The target is a VapC9 PIN-like domain-containing protein from Archaea.

Target sequence: MDLIIDACGWTAAVDASVNLDHALLPLVGRPTWLVPEGVREELSAIDLQRRGLLLALLDQRATVVEAPEAGLHPDDHIVDLAVQRRAATLTVDRGLKGRLIQAGCPVIEVVDGHRLRRIDP

Starting minibinder sequence: SREEAEDEGDEIVLAFIELVKAGRVDREVYEEFMRRIREVLPEGMPYRDFLEGPIEGIYEDYLEAQQ

In silico complex, binder last:
């Protein structure tokens, strides 16, 4: 199953010190990690501690997916890509989670400050 | 300090990534970098597990690409 990475989901997993490879295995298997272009740009602009490490890990592990049109909001790209690929999405954004569930797509979120949870539509 | 240990761990992971990009990784290099992480971040530190995962995953991806 493919996994789409949202910026807030990535940073939440890092803040929680989650070993994503181990935690994702029972939820989605060994996914292909997809990062929408706008999410990659968002991460590069955020003033986060360890941003250099976060970006290096993401670039090494994920495939950046180009937006289908200029100016597409990253959330819109995420929902479109999730439906197209039948992918799960790593996010903690309540609004995006609601949109994904309503579109029939699973969500992976960080809970209890150190674990992942899968939410199915 | 904890912060210094985490910074050293970051540097170790970043260096490993550079070796992978250069195609200069084998099992001995992988095991050396895991050992270095464990020397800097003692057992029980959540950040140790956080850094070990990416090194394992990146190395596994590298081996698959060699196929």
């Amino acid at each position: 199953m493919d996994l789409i990475i949202d910026a807030c989901g990535w940073t939440a997993a890092v803040d929680a010190s989650v070993n994503l490879d181990h935690a994702l295995l029972p939820l989605v298997g060994r996914p292909t990690w997809l990062v929408p272009e706008g999410v990659r740009e968002e991460l590069s602009a955020i003033d986060l501690q360890r941003r250099g490490l976060l970006l290096a890990l993401l670039d090494q592990r994920a495939t950046v997916v180009e937006a289908p049109e200029a100016g597409l909001h990253p959330d819109d790209h995420i929902v479109d890509l999730a439906v197209q690929r039948r992918a799960a999405t790593l996010t903690v954004d309540r609004g995006l989670k609601g949109r994904l569930i309503q579109a029939g797509c699973p969500v992976i979120e960080v809970v209890d400050g150190h674990r992942l949870r899968r939410i199915d539509p | 300090s904890r912060e210094e240990a985490e910074d050293e761990g970051d540097e170790i992971v970043l260096a490993f990534i550079e070796l992978v990009k250069a195609g200069r990784v084998d099992r001995e290099v992988y095991e050396e970098f895991m050992r270095r992480i464990r020397e800097v971040l003692p057992e029980g530190m959540p950040y140790r597990d956080f850094l070990e995962g990416p090194i394992e995953g990146i190395y596994e991806d590298y081996l698959e690409a060699q196929q």

Every structure and outcome here is a computational prediction, not an assay measurement.

With D to T at position 49, F to N at position 50 and G to Y at position 57, all in its third helix, the binder is predicted to bind far less avidly. In the starting design, D49 makes a backbone hydrogen bond to target N19, F50 lies against target V14 and S17, and G57 grazes target D21 and R61. The variant cannot be placed reliably, and the starting design remains the incumbent.

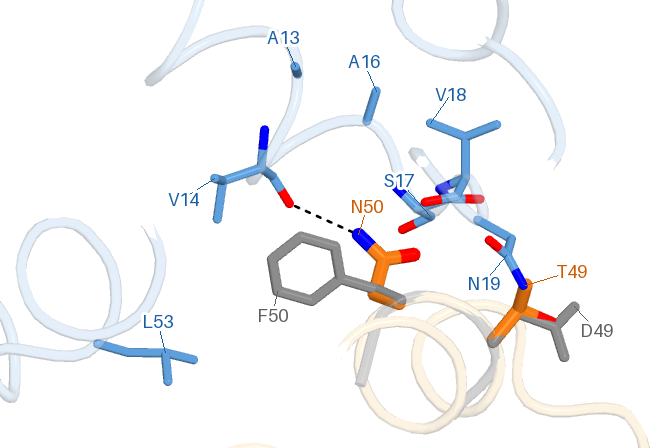
F to N at position 50 and D to T at position 49 near target V14, S17 and N19, with old side chains gray, new ones orange and target residues blue. These views use one predicted model apiece and draw its polar contacts as dashes; the text counts only contacts that most of the models share.

The predicted effect of K to Y at position 21 is a sharp reduction in binding. K21, in the binder's first helix, only brushes target Q60, yet the tyrosine variant has no dependable placement. So slight a contact does not explain the loss.

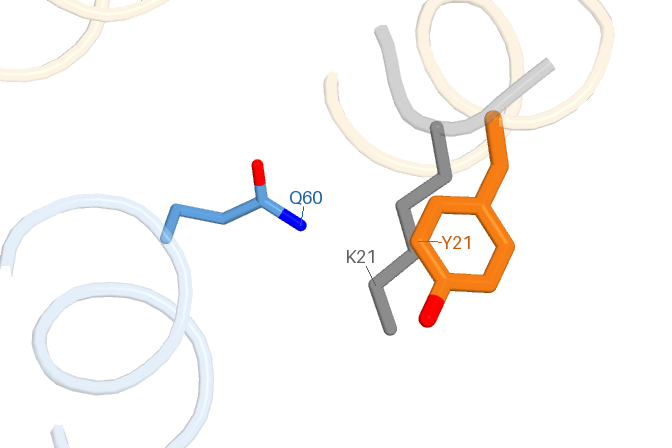
K to Y at position 21 beside target Q60.

V to H at position 20 with E to R at position 60 leaves predicted affinity about as it is. Binder H20 skims target Q60 as valine does, while the new arginine brings a like charge near target R30. Binder D61 loses its salt bridges to target R30 and R61, but binder F50 gains contact with target L57, perhaps in compensation. Neither mutation is kept.

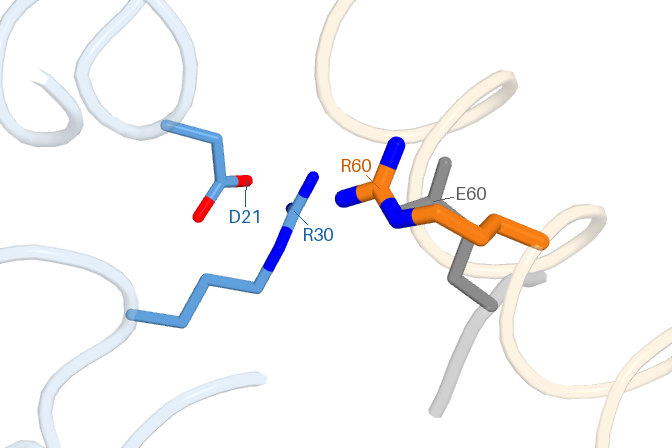
E to R at position 60 with target D21 and R30.

The design carrying D to Y at position 10 and F to S at position 50 is expected to associate far less readily than the incumbent. Binder D10 ordinarily pairs with target R50 and rests on target L53. That charge and the binder's F50 ring disappear together, and no credible complex emerges. Either loss could be responsible.

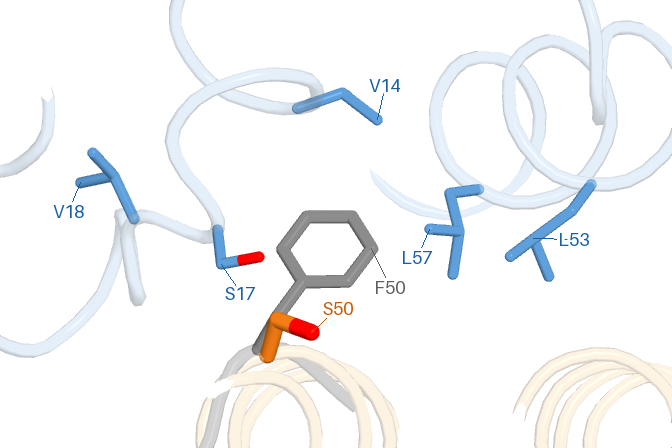
F to S at position 50, laid onto the incumbent's pose, near target V14, S17 and L57.

In this binder, E to Y at position 6, D to N at position 10 and P to I at position 46 greatly reduce predicted binding. Binder E6 and D10 both form salt bridges with target R50, while P46, in a binder loop, hardly reaches target S17. Neutralizing two partners of one arginine may be costly, but the modelled complex is too uncertain to tell.

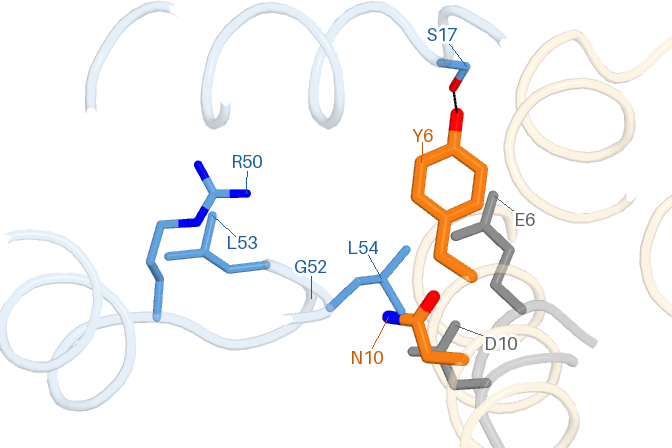
D to N at position 10 and E to Y at position 6 around target R50 and L53.

Compared with the incumbent, D to N at position 10 with D to Q at position 61 is predicted to roughly preserve affinity. Binder N10 only grazes target R50, R51 and L53. Binder Q61 replaces salt bridges with hydrogen bonds to target R61 and the backbone of target Q60. The pose shifts, with binder D7 gaining target R51 as binder E6 loses target R50. Neither aspartate appears indispensable, but the incumbent stands.

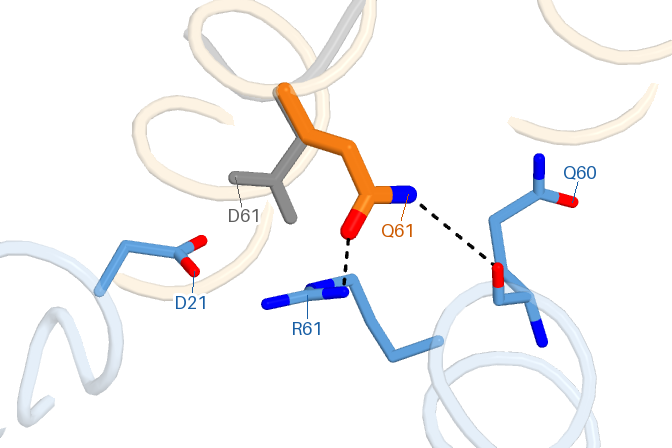
D to Q at position 61 near target D21, Q60 and R61, with the old binder laid onto the new pose.

With E to D at position 6, D to Y at position 10 and I to V at position 17, the binder is expected to hold the target much less tightly. The mutations shorten one partner of target R50, replace another with a bulky ring, and trim the side chain that covers target A56 and L57. No trustworthy arrangement remains to separate their effects.

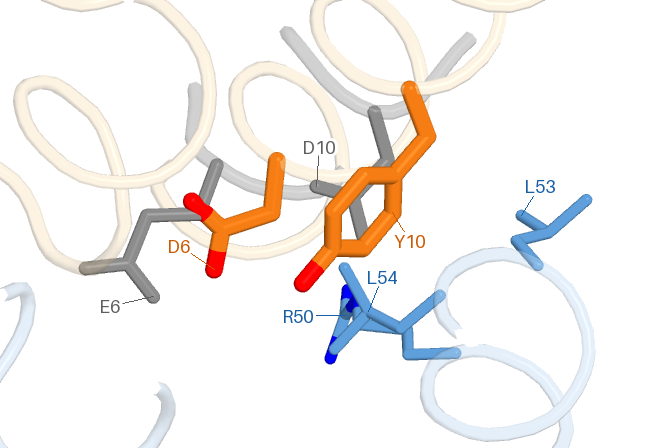
D to Y at position 10 and E to D at position 6 by target R50, L53 and L54.

The computed effect of P to N at position 46 with G to E at position 57 is to reduce binding. Binder N46 stays marginal to target S17. Binder E57 reaches target R61 and forms a salt bridge with target R30, but also crowds the negatively charged target D21. Binder D61 loses R30, so the new bridge seems only to replace an old one while adding repulsion.

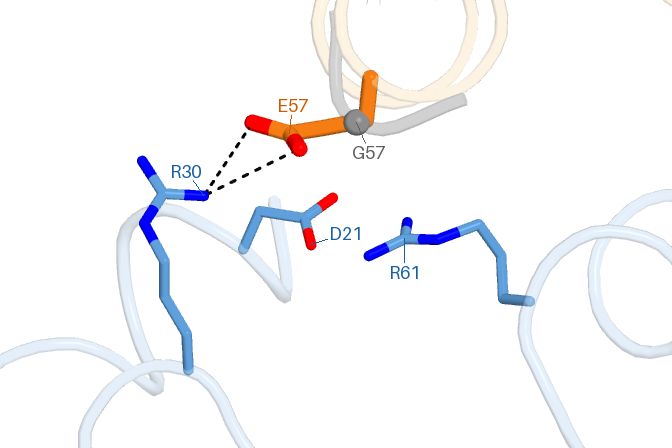
G to E at position 57 among target D21, R30 and R61.

L to F at position 14, P to L at position 46 and E to K at position 64 together weaken predicted affinity. Binder F14 extends the leucine's contact with target L53 to G52 and A56, and binder L46 meets target H114. However, binder K64 turns a salt bridge with target R30 into a meeting of like charges, and binder D61 and E6 lose their bridges to target R30 and R50, respectively. These electrostatic costs plausibly outweigh the added packing.

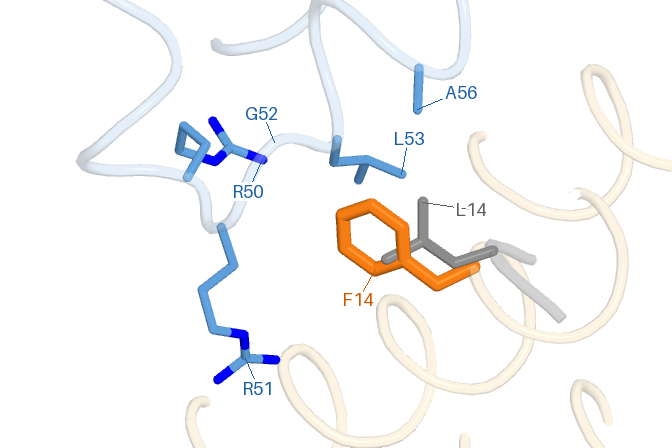
L to F at position 14 against target G52, L53 and A56.

A design with P to R at position 46, I to N at position 58 and E to D at position 64 is predicted to associate much less readily. Binder I58 normally lies along target Q60 and R61. Asparagine offers less nonpolar surface there, and aspartate at 64 has less reach toward target R30. These explanations are tentative, since the binder's position is unresolved.

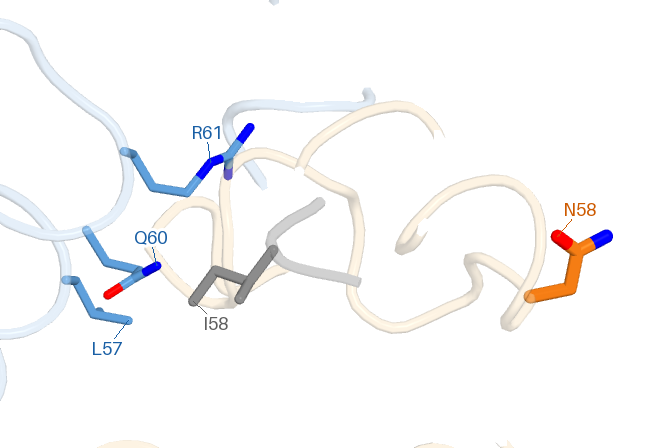
I to N at position 58, laid onto the incumbent's pose, near target L57, Q60 and R61.

Here, V to A at position 13, F to V at position 50 and I to L at position 58 sharply reduce computed binding. The original side chains touch target L53, target V14 and S17, and target Q60 and R61, respectively. All three replacements are nonpolar, yet no convincing complex forms, suggesting that size and shape matter at one or more of these positions.

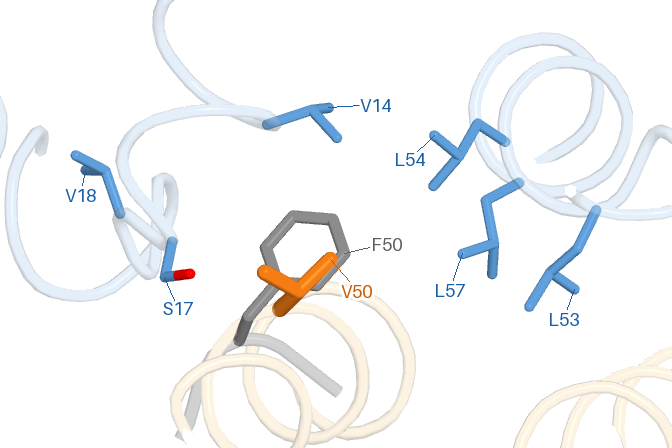
F to V at position 50 near target V14, S17 and L57.

Relative to the incumbent, P to T at position 46 with F to N at position 50 is predicted to lower affinity greatly. The binder has no reliable placement. Because its P46 contributes little direct contact, removing the ring from target V14 and S17 is the likelier cause, though it is not isolated.

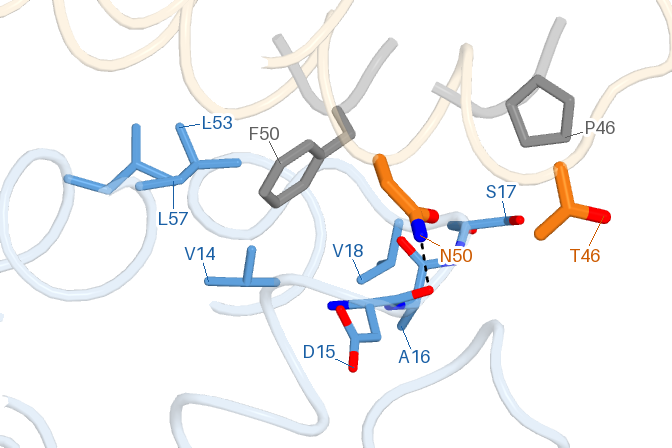
F to N at position 50 and P to T at position 46 beside target V14, D15 and S17.

With F to L at position 50, I to P at position 58 and E to S at position 60, modelled binding is far less avid. Leucine lacks the broad face that phenylalanine presents to target V14, proline may disrupt the binder's third helix, and binder E60 has little contact to lose. The bound geometry is again uncertain.

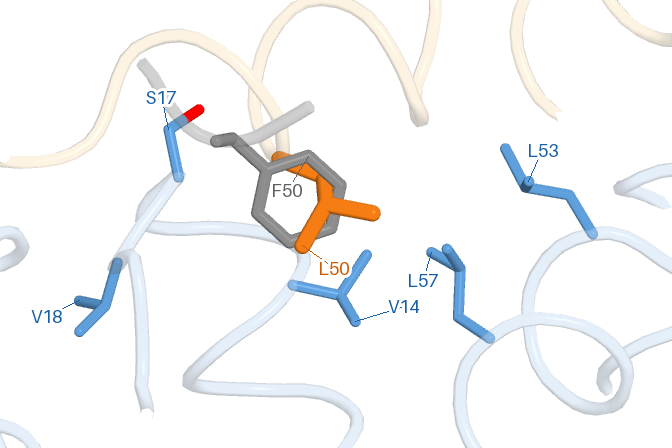
F to L at position 50 near target V14, S17 and L57.

The predicted effect of D to I at position 10, I to M at position 17 and I to V at position 58 is to improve binding. Binder I10 gives up the salt bridge to target R50 and nestles against target L53 and L54, a natural setting for a nonpolar side chain. Binder M17 leaves target A56 and spans L57, Q60 and R61, while binder V58 retains only target R61. Binder D7 and E11 take over from V13 and L14 in covering target L53. No single mutation can be credited, and all three enter the new incumbent.

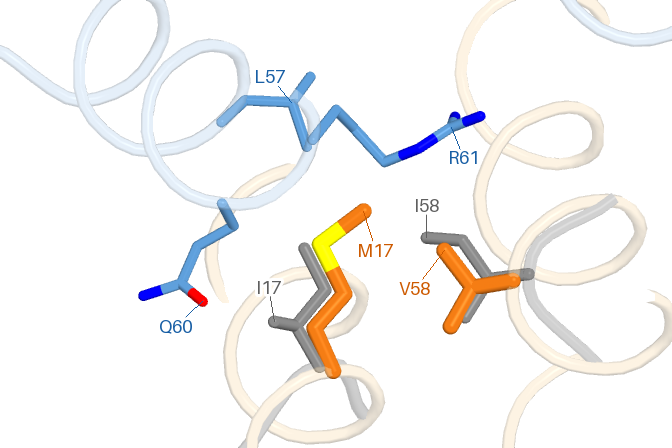
I to M at position 17 and I to V at position 58 by target L57, Q60 and R61, with the old binder laid onto the new pose.

E to R at position 11 leaves expected affinity essentially unchanged. A salt bridge with target R51 becomes a like-charge pairing, but both side chains lean on target L53. The bridge apparently contributes little, and the binder keeps E11.

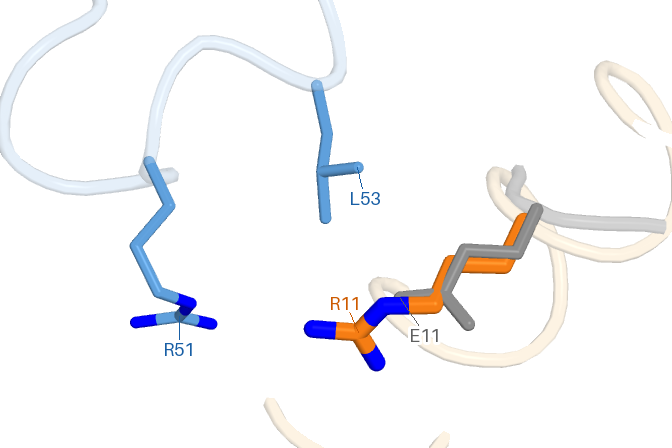
E to R at position 11 with target R51 and L53.

The design with E to G at position 18 and L to Q at position 51 is computed to associate far less readily than the incumbent. The original residues merely skirt target Q60 and L57, respectively, so contacts do not account for the lack of a dependable complex. Glycine in a helix, or the loss of a leucine, might unsettle the binder's own fold.

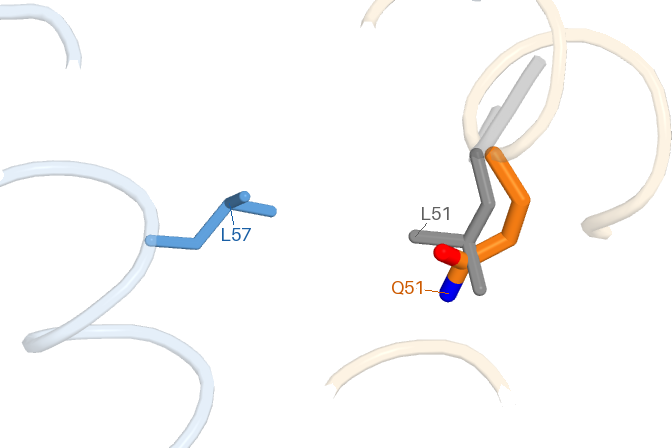
L to Q at position 51, laid onto the incumbent's pose, near target L57.

In this binder, E to R at position 18 does not appreciably alter predicted binding. The glutamate's faint contact with target Q60 gives way to no steady contact. Binder D49 gains a hydrogen bond to target N19 and binder D61 regains target R61, without net benefit. Charge at position 18 seems unimportant, and the incumbent stays.

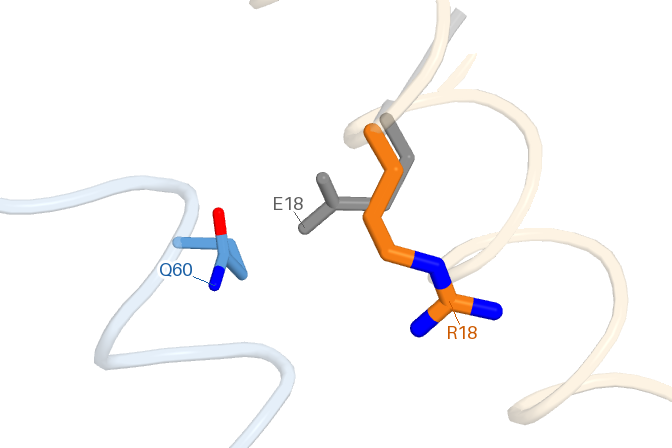
E to R at position 18 near target Q60.

Compared with the incumbent, M to I at position 17 with P to S at position 54 is predicted to enhance affinity greatly. The restored isoleucine covers target A56, L57 and Q60. Binder S54 sits against target L57, whereas the incumbent's proline only grazes target D21 and R61. Binder E6 and D7 lose their bridges to target R50, while binder V13 regains target L53. Closer seating around target L57, or a third helix relieved of proline, could explain the gain. Both mutations are carried forward.

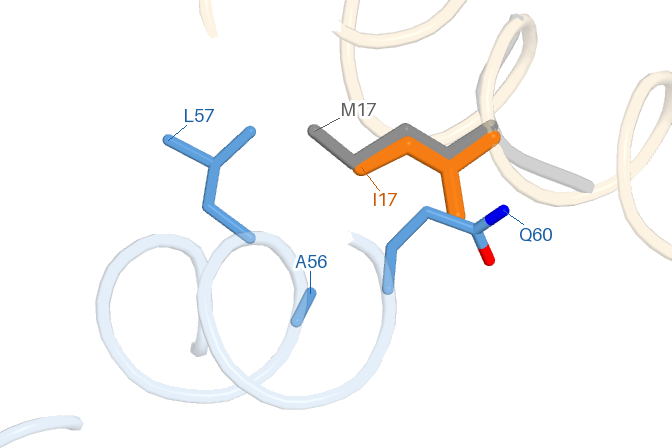
M to I at position 17 by target A56, L57 and Q60, with the old binder laid onto the new pose.

With P to G at position 46, the binder is predicted to bind more avidly. A glancing contact with target S17 becomes a backbone hydrogen bond, possibly because glycine lets the loop adopt a shape that other residues resist. Binder E3 and E6 also engage target R50, while binder D7 and I10 leave target R51 and binder V13 leaves target L53. This design becomes the incumbent.

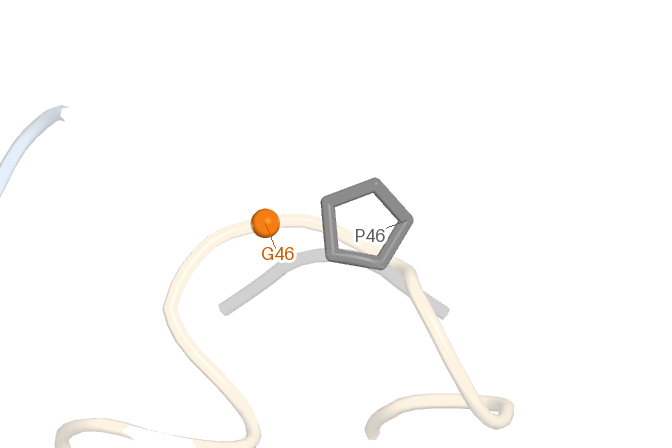
Close-up of P to G at position 46, with no target residue near enough to be drawn.

The best design overall is this one, with a confidently modelled interface and far stronger predicted binding than the start. It carries D to I at position 10, P to G at position 46, P to S at position 54 and I to V at position 58.

Final sequence: SREEAEDEGIEIVLAFIELVKAGRVDREVYEEFMRRIREVLPEGMGYRDFLEGSIEGVYEDYLEAQQ

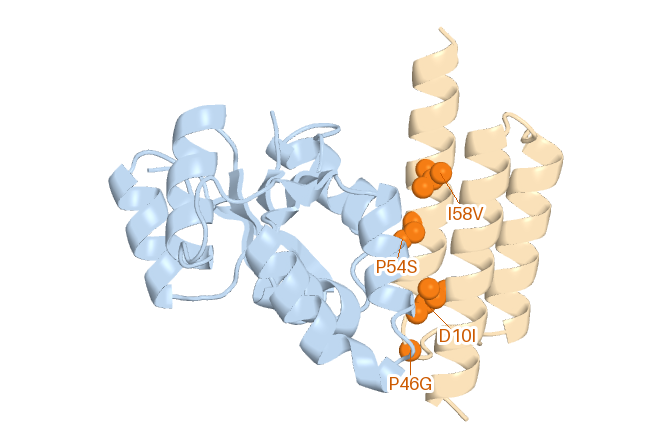
The final complex, with the target pale blue, the binder pale orange and side chains differing from the start as orange spheres.

The predictions favor nonpolar cover for the target's helical L53, L54, A56 and L57, supplied by binder I10 and L14, with I17 and V58 alongside on target Q60 and R61. They also favor a large aromatic at binder position 50, where phenylalanine contacts target W10, V14, S17 and L57. Every design replacing it fares far worse, although each has other mutations too. Nearby, binder Y47 covers target V14 and L54, and target S17 makes backbone hydrogen bonds with binder positions 46, 49 and 50. Glycine at 46 is the only gain isolated to one mutation, while serine at 54 succeeds alongside isoleucine at 17.

Around this core, the predictions favor acidic residues at binder positions 6 and 7 for target R50, and at 61 and 64 for target R30, though individual salt bridges are often expendable. Binder K21 hydrogen-bonds to target Q60, and tyrosine there is disfavored. The results from combined mutations also caution against another acid beside target D21, lysine at binder position 64, and glycine, proline or polar replacements for nonpolar residues within the binder's helices.